Target, [ribosomal protein bS18]-alanine N-acetyltransferase from Gammaproteobacteria: MLSTRQAKVADLPTIVANEQAAYPFPWSEAMLRDSLSSQYLFWAVCSAEQQLVGHLIAQPVLDECHLLNVCLHPKVQGNGYGRALLEQWLQWSQSAGCTHLWLEVRQSNIVAERLYRSLGFQRQALRKNYYQAGPLREDGWVMSKHLDAVI

Starting minibinder: GMSEKLRKLAEEVKEELEKALSESDEDYDILTFEDDDIVMFFIYDEDNDNIARVYVNEKGVNLVVIPGYRDLFEELVKRFGAIVQILGPQPKQ

A model of the two together, with the target as the first chain:
């Protein structure tokens, strides 16, 4: 249903808008633009109607990959698309030779944390005050998944 | 399990890492993660920002570091011949 492709500079206005629609503490345009550099995996996520409805940003390092940002516009949330997008990233990571995947998630983001656990991620550590939450800070889970070698 | 060679290398890397961080006026925290074929150290500053990651396997040492913190690890890089990469933006949503 959803498709992915390499993000490009022309996508940025829509990526920025999707980020702002999805998150109370969105990445800035500058951060999103910097993520177009070659050290990142940066996918544009498109609907069947070819509308850009989300994005995924990860950083491969050696045989590790760190999920940095995953975003779906609210209008497409709640339909299993987040799981499908993450499954595509898992497949990509395995094909790229990654053996460990890493991410951080706000402790209060129970929905995302539960989704990551359902995909085989495990809590590794709790980082106190890791996330900014306006004038306050919030704890975050460091989570990881081991990928077995295939063939 | 983890090979004795990897365990010994990781212990030496951790010692050098602790030495490097202790020479700074700022306090750092190290989170250690181990698997059969890799040991990783995630380094956090006083604001709990992840400023560096150190990866150790039997082939060697890799450092991923925010540019402003690279000099803090210069002796670790020299001692272990570490390959250095930039730690990308880490905004926390």
């Amino acid at each position: 249903m959803l498709s992915t492709r390499q993000a490009k500079v022309a996508d940025l206005p829509t990526i920025v808008a999707n980020e702002q629609a999805a998150y109370p503490f969105p990445w800035s345009e500058a951060m999103l633009r910097d993520s177009l550099s070659s050290q990142y995996l940066f996918w544009a996520v498109c609907s069947a109607e070819q509308q850009l409805v989300g994005h995924l940003i990860a950083q491969p390092v050696l045989d590790e990959c760190h999920l940095l940002n995953v975003c779906l516009h609210p209008k497409v949330q709640g339909n299993g698309y987040g799981r499908a997008l993450l499954e595509q990233w898992l497949q990509w990571s395995q094909s790229a030779g990654c053996t460990h995947l890493w991410l951080e998630v706000r402790q209060s983001n129970i929905v995302a944390e539960r989704l990551y656990r359902s995909l085989g991620f495990q809590r590794q550590a709790l980082r106190k005050n890791y996330y900014q939450a306006g004038p306050l800070r919030e704890d975050g889970w460091v989570m990881s998944k081991h990928l077995d070698a295939v063939i | 399990g983890m090979s004795e060679k990897l365990r010994k290398l990781a212990e030496e890397v951790k010692e050098e890492l602790e030495k490097a961080l202790s020479e700074s006026d700022e306090d750092y925290d190290i989170l250690t993660f181990e698997d059969d074929d890799i040991v990783m150290f995630f380094i956090y500053d006083e604001d709990n920002d992840n400023i560096a990651r150190v990866y150790v396997n039997e082939k060697g040492v890799n450092l991923v570091v925010i540019p402003g913190y690279r000099d803090l690890f210069e002796e670790l890089v020299k001692r272990f011949g570490a390959i250095v990469q930039i730690l990308g933006p880490q905004p926390k949503q």

All structures here are computer models, and every effect on binding is predicted from them rather than measured.

## Mutant 1: R53L and I83K

With R53L and I83K, predicted binding is weaker than for the starting design, which remains the baseline. Binder Arg53, on strand 3, hydrogen-bonds to and rests against target His66, while binder Ile83, on strand 5, makes no consistent contact. The mutant cannot be placed reliably, so its contacts are unknown.

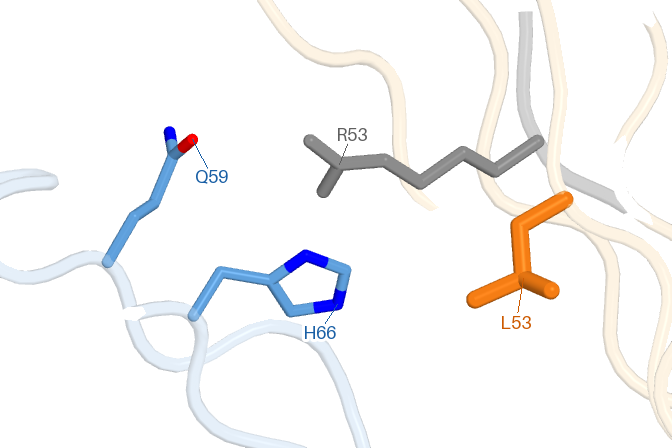
R53L near target Gln59 and His66, with the old side chain gray, the new one orange and target residues blue. Each close-up shows one of several predicted models, with close polar atoms joined by dashes; the text counts only contacts that most of the models share.

## Mutant 2: R53L and Q93R

Pairing R53L with Q93R decreases predicted affinity. The binder's terminal Gln93 hydrogen-bonds to target Glu19 and, through its backbone, Arg106, and lies against Tyr23 and Trp27. Again the binding mode is uncertain. The shared R53L is a suspect, but neither pair isolates it.

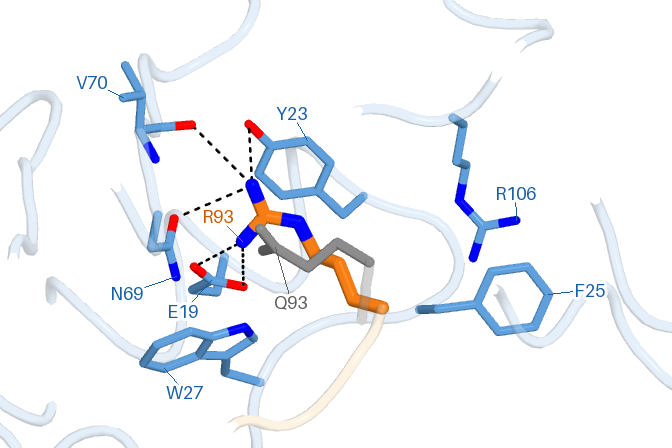
Q93R near target Glu19, Tyr23, Trp27 and Arg106.

## Mutant 3: P91V

P91V leaves predicted affinity about the same and is not kept. In the binder's C-terminal loop, proline touches target Trp27 and Met31, whereas valine touches Phe25 and Met31. One nonpolar contact apparently makes up for another.

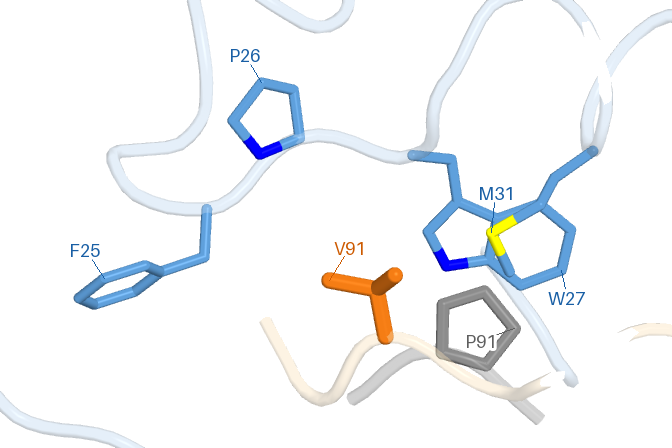
P91V beside target Phe25, Trp27 and Met31.

## Mutant 4: L31D and Q90H

L31D with Q90H greatly increases predicted affinity, and this mutant becomes the baseline. On binder strand 1, Asp31 forms a salt bridge with target Arg127, where leucine offers only packing. In the terminal loop, Gln90 merely grazes target Leu68, but histidine sits against His66 and Leu68 and hydrogen-bonds to Glu104. Both add complementary polar partners, and either could drive the gain.

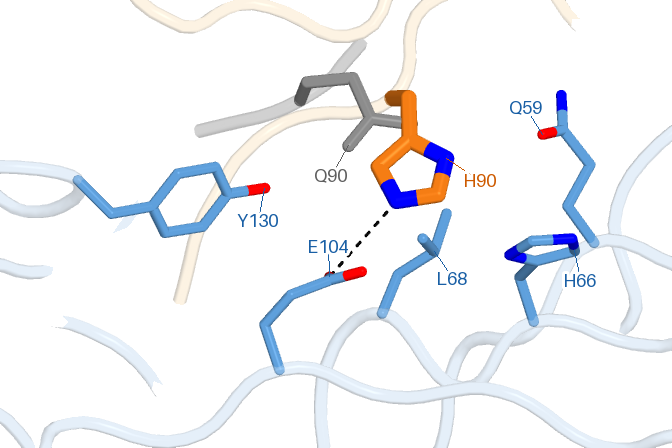
Q90H among target His66, Leu68 and Glu104.

## Mutant 5: N48G

N48G is computed to be highly unfavorable. Binder loop residue Asn48 hydrogen-bonds to target Arg127 and the Lys128 backbone, and leans on Tyr130. Glycine only brushes Tyr130. The binder also shifts, losing backbone bonds to target Gln39 and Tyr40, which suggests that the asparagine helps position it.

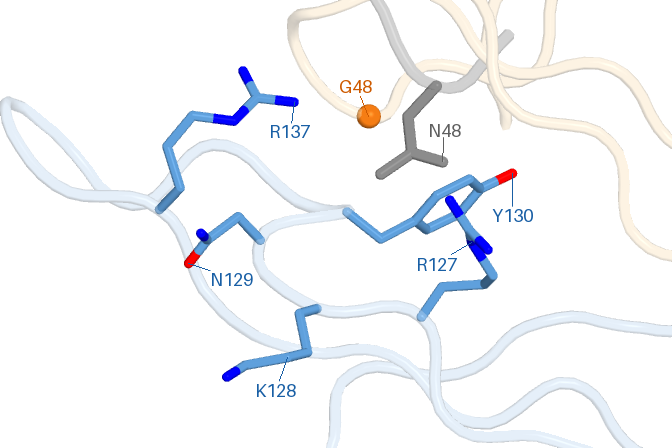
N48G beside target Arg127, Lys128 and Tyr130.

## Mutant 6: F42R and P91E

Predicted binding is much weaker with F42R and P91E. On binder strand 2, Phe42 packs against target His66 and Trp102; arginine trades this for a salt bridge with Glu104. Binder Glu91 still touches target Met31 but meets Trp27 through a backbone hydrogen bond instead of packing. The new polar contacts probably cannot repay the lost ring contacts.

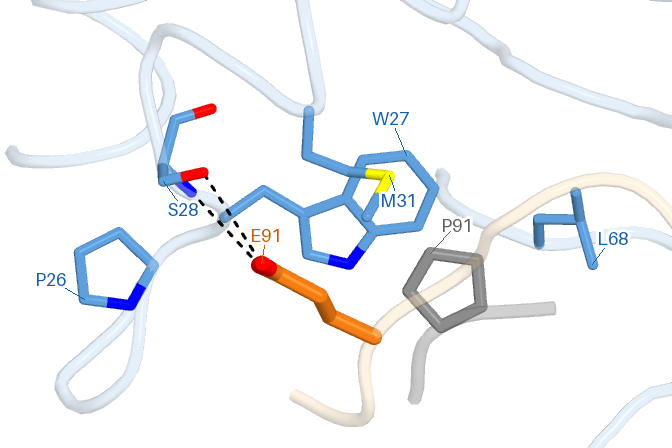
P91E near target Trp27 and Met31.

## Mutant 7: N48R

N48R sharply decreases predicted affinity. The binder's new arginine reaches the backbone of target Asn129 and still touches Tyr130, but gives up the bonds to Arg127 and Lys128 and brings positive charge near Arg137. Together with the glycine result, this points to a need for asparagine's particular hydrogen bonds.

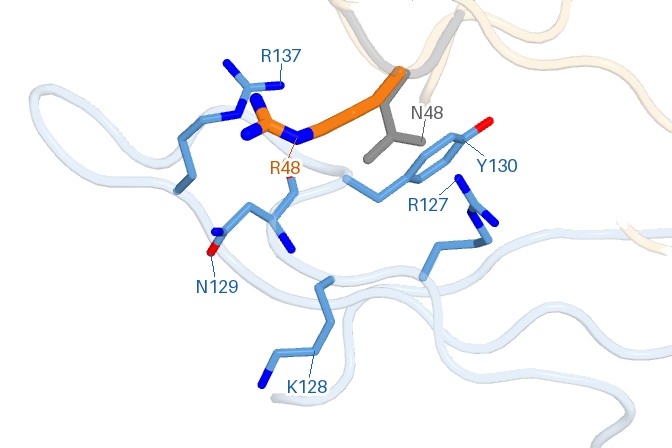
N48R near target Asn129, Tyr130 and Arg137.

## Mutant 8: R53T

R53T makes predicted binding far weaker. No dependable pose emerges to show what replaces the binder arginine's contact with target His66. This single mutation does isolate position 53, where a short, branched side chain may lack the necessary reach.

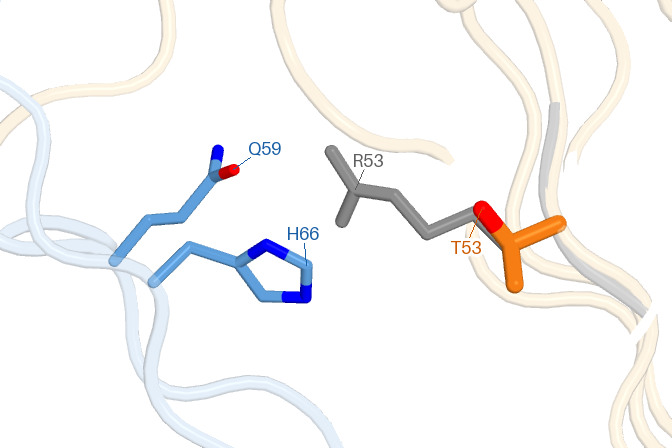
R53T laid onto the baseline's pose, beside target Gln59 and His66.

## Mutant 9: D35Y and M40R

Together, D35Y and M40R are computed to be favorable, and both enter the baseline. On binder strand 2, Met40 touches target Trp102; arginine keeps that contact and adds a salt bridge to Glu64 and a hydrogen bond to His100. On strand 1, binder Tyr35 rests on target His100, replacing aspartate's hydrogen bonds to His100 and His146. Binder Arg53 loses its hydrogen bond to target His66, so that bond seems dispensable here.

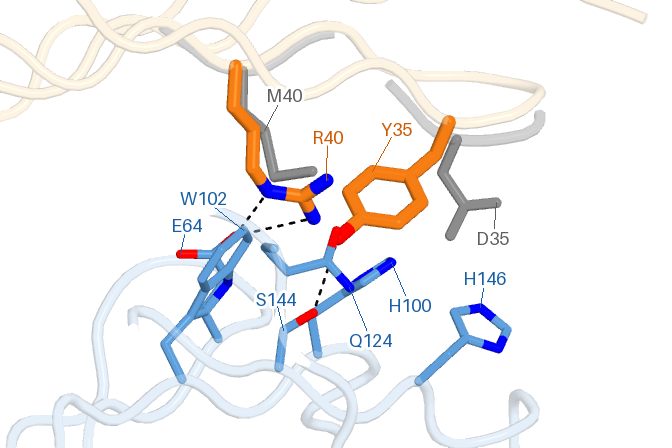
M40R and D35Y near target Glu64, His100, Trp102 and His146.

## Mutant 10: G88L and Q93L

Predicted affinity decreases with G88L and Q93L. In the binder's terminal loop, Leu88 gains packing against target Tyr40 but loses a backbone bond to Gln59. Binder Leu93 still touches target Tyr23 and Asn69 but cannot reproduce glutamine's bonds to Glu19 and the Phe25 backbone. Binder His90 also loses its bond to target Glu104, suggesting a wider disturbance of the loop.

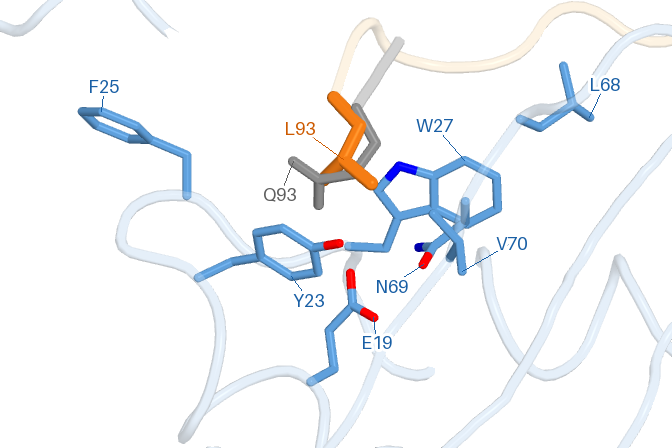
Q93L among target Glu19, Tyr23, Phe25 and Asn69.

## Mutant 11: Y35D

The reversion Y35D gives stronger predicted binding and is carried forward. The contacts do not explain why: binder Tyr35 packs against target His100, which the restored aspartate scarcely reaches. The new baseline differs from mutant 4 only by M40R, so that mutation accounts for the net gain between them.

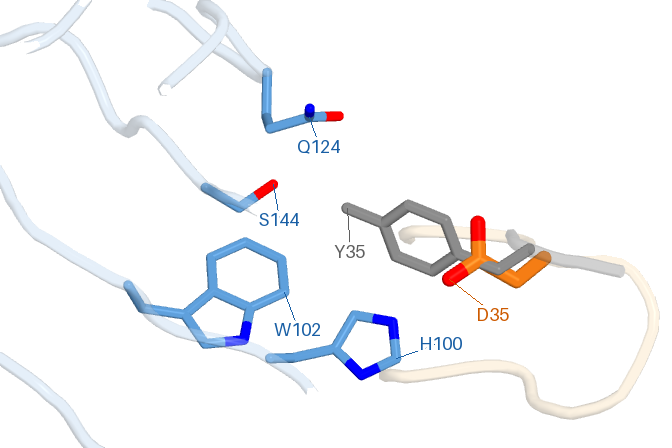
Y35D near target His100 and Trp102.

## Mutant 12: D29L and Y44H

Combining D29L and Y44H decreases predicted affinity steeply. On binder strand 1, Asp29 forms a salt bridge with target Arg127, whereas leucine finds no lasting partner. On strand 2, binder Tyr44 lies against target Arg127 and Tyr130, which the smaller histidine only skims. Both mutations strip contacts from Arg127, a likely reason for the loss.

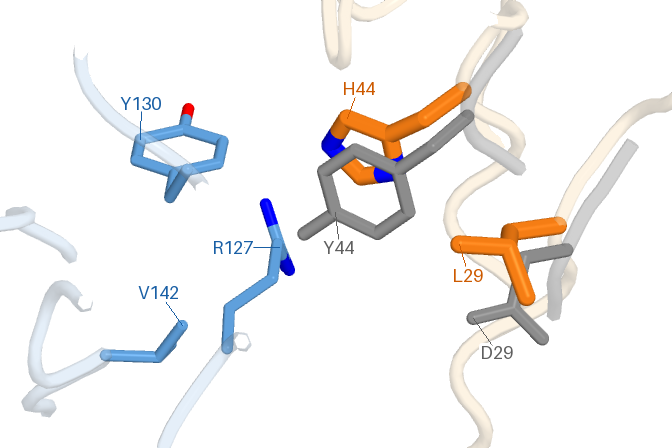
Y44H and D29L beside target Arg127 and Tyr130.

## Mutant 13: R53I and G88A

R53I plus G88A is computed to be unfavorable. Binder Ile53 hardly reaches target His66, consistent with a need for arginine's length. Binder Ala88 packs against target Gln39 and Tyr40 and keeps the backbone bond to Gln59, but loses the one to Gln39. The bond from binder His90 to target Glu104 also disappears. Either mutation could be responsible.

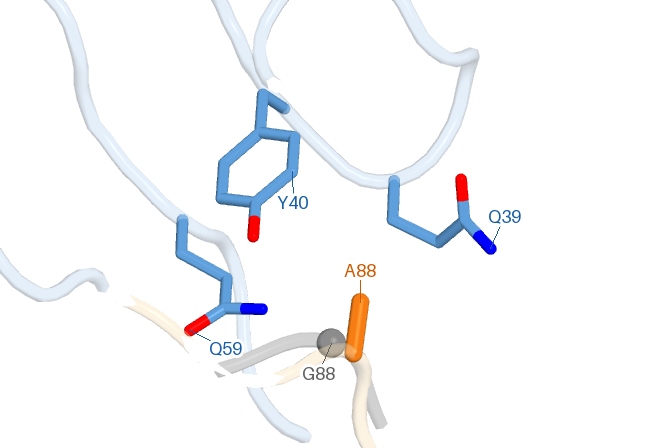
G88A near target Gln39, Tyr40 and Gln59.

## Mutant 14: H90K and K92W

With H90K and K92W, predicted binding is much weaker. Binder Lys90 retains none of histidine's contacts with target His66, Leu68 and Glu104. Binder Trp92 settles against target Trp27 and Leu68, leaving lysine's contacts with Tyr130 and Tyr131 behind. Binder Gln93 also lets go of target Glu19 and Tyr23, so the terminal loop appears to fit less well overall.

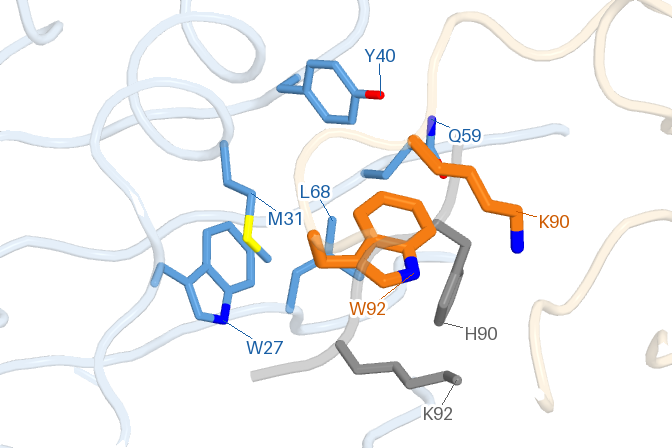
K92W and H90K near target Trp27 and Leu68, with the old binder laid onto the new pose.

## Mutant 15: D31E and F42L

D31E and F42L bring a large decrease in predicted affinity. Binder Glu31 preserves the packing and salt bridge with target Arg127, while binder Leu42 loses phenylalanine's hold on target His66 and Trp102. The missing ring is the likelier cause, as mutant 6 also suggests, though position 42 is not changed alone in either.

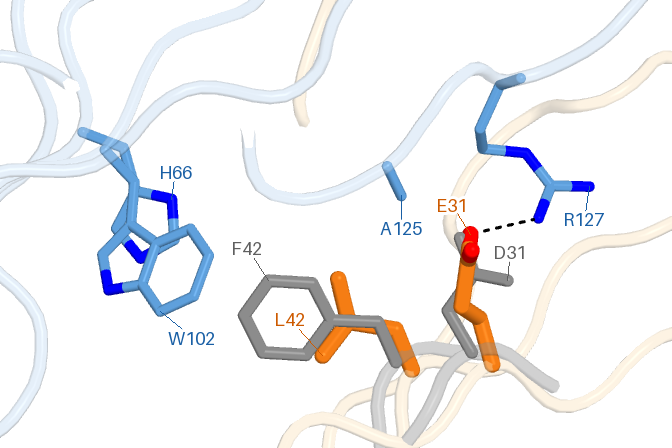
D31E and F42L near target His66, Trp102 and Arg127.

## Mutant 16: Q85K and H90Q

Predicted binding is essentially unchanged by Q85K and H90Q, and the baseline stays. Binder position 85, on strand 5, only grazes target Leu62 with either side chain. Binder Gln90 keeps the packing against target His66 and Leu68 and hydrogen-bonds to Gln59 and His66 instead of Glu104. Since glutamine is the starting residue, this hints that L31D supplies much of mutant 4's gain.

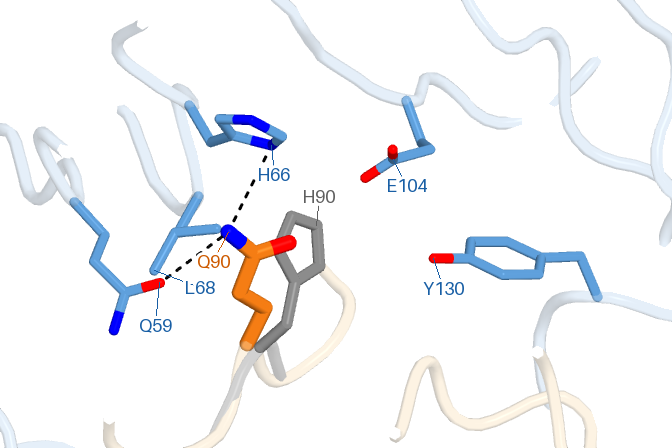
H90Q among target Gln59, His66, Leu68 and Glu104.

## Mutant 17: D31L and H90R

D31L with H90R yields weaker predicted binding. Binder Arg90 keeps contact with target His66 and Leu68 and forms a salt bridge with Glu104. Binder Leu31 still touches target Arg127 but cannot pair with its charge. That lost bridge is a plausible cause, although the terminal loop also sheds a contact with target Met31 and a bond to the Tyr130 backbone.

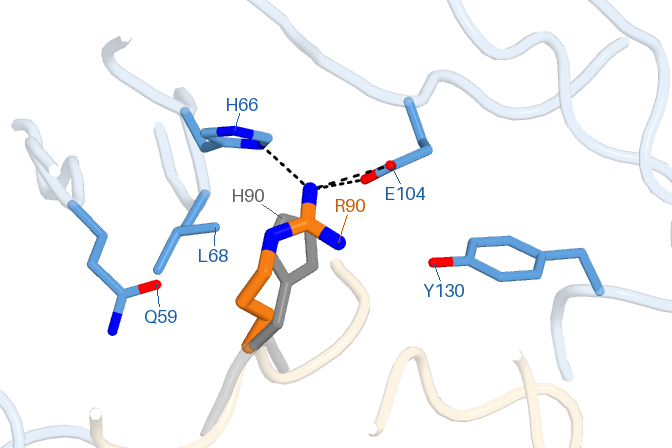
H90R beside target His66, Leu68 and Glu104.

## What this target wants from a binder

The best design is mutant 11, which carries L31D, M40R and Q90H. Its predicted binding is far stronger than the starting design's, and its interface is modelled with confidence.

Final sequence: GMSEKLRKLAEEVKEELEKALSESDEDYDIDTFEDDDIVRFFIYDEDNDNIARVYVNEKGVNLVVIPGYRDLFEELVKRFGAIVQILGPHPKQ

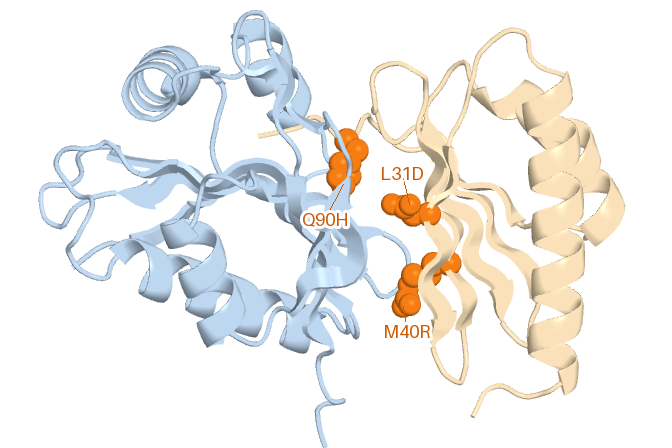
The final complex, with the target pale blue, the binder pale orange and side chains that differ from the start as orange spheres.

The predictions favor surrounding target Arg127 with complementary binder residues: acids at 29 and 31, a tyrosine at 44 that also meets target Tyr130, and an asparagine at 48 that also bonds to the neighboring target backbone. Around target Trp102, they favor keeping the binder's rings at 33 and 42, though 33 is untested. Arginine at binder position 40 combines packing there with a salt bridge to target Glu64, and arginine at 53 appears to supply the reach to target His66.

In the binder's terminal loop, the predictions support retaining Gly88, Lys92 and Gln93, although the evidence comes from paired mutations. Position 90 accepts histidine or glutamine, both able to pack and hydrogen-bond, and position 91 accepts proline or valine.

The models argue against glycine or arginine at binder position 48, shorter side chains at 53, removing the ring at 42, and leucine in place of the polar residues at 29, 31 or 93. A new salt bridge is no guarantee: both mutants that gain one to target Glu104 give up other contacts, and their predicted affinity decreases.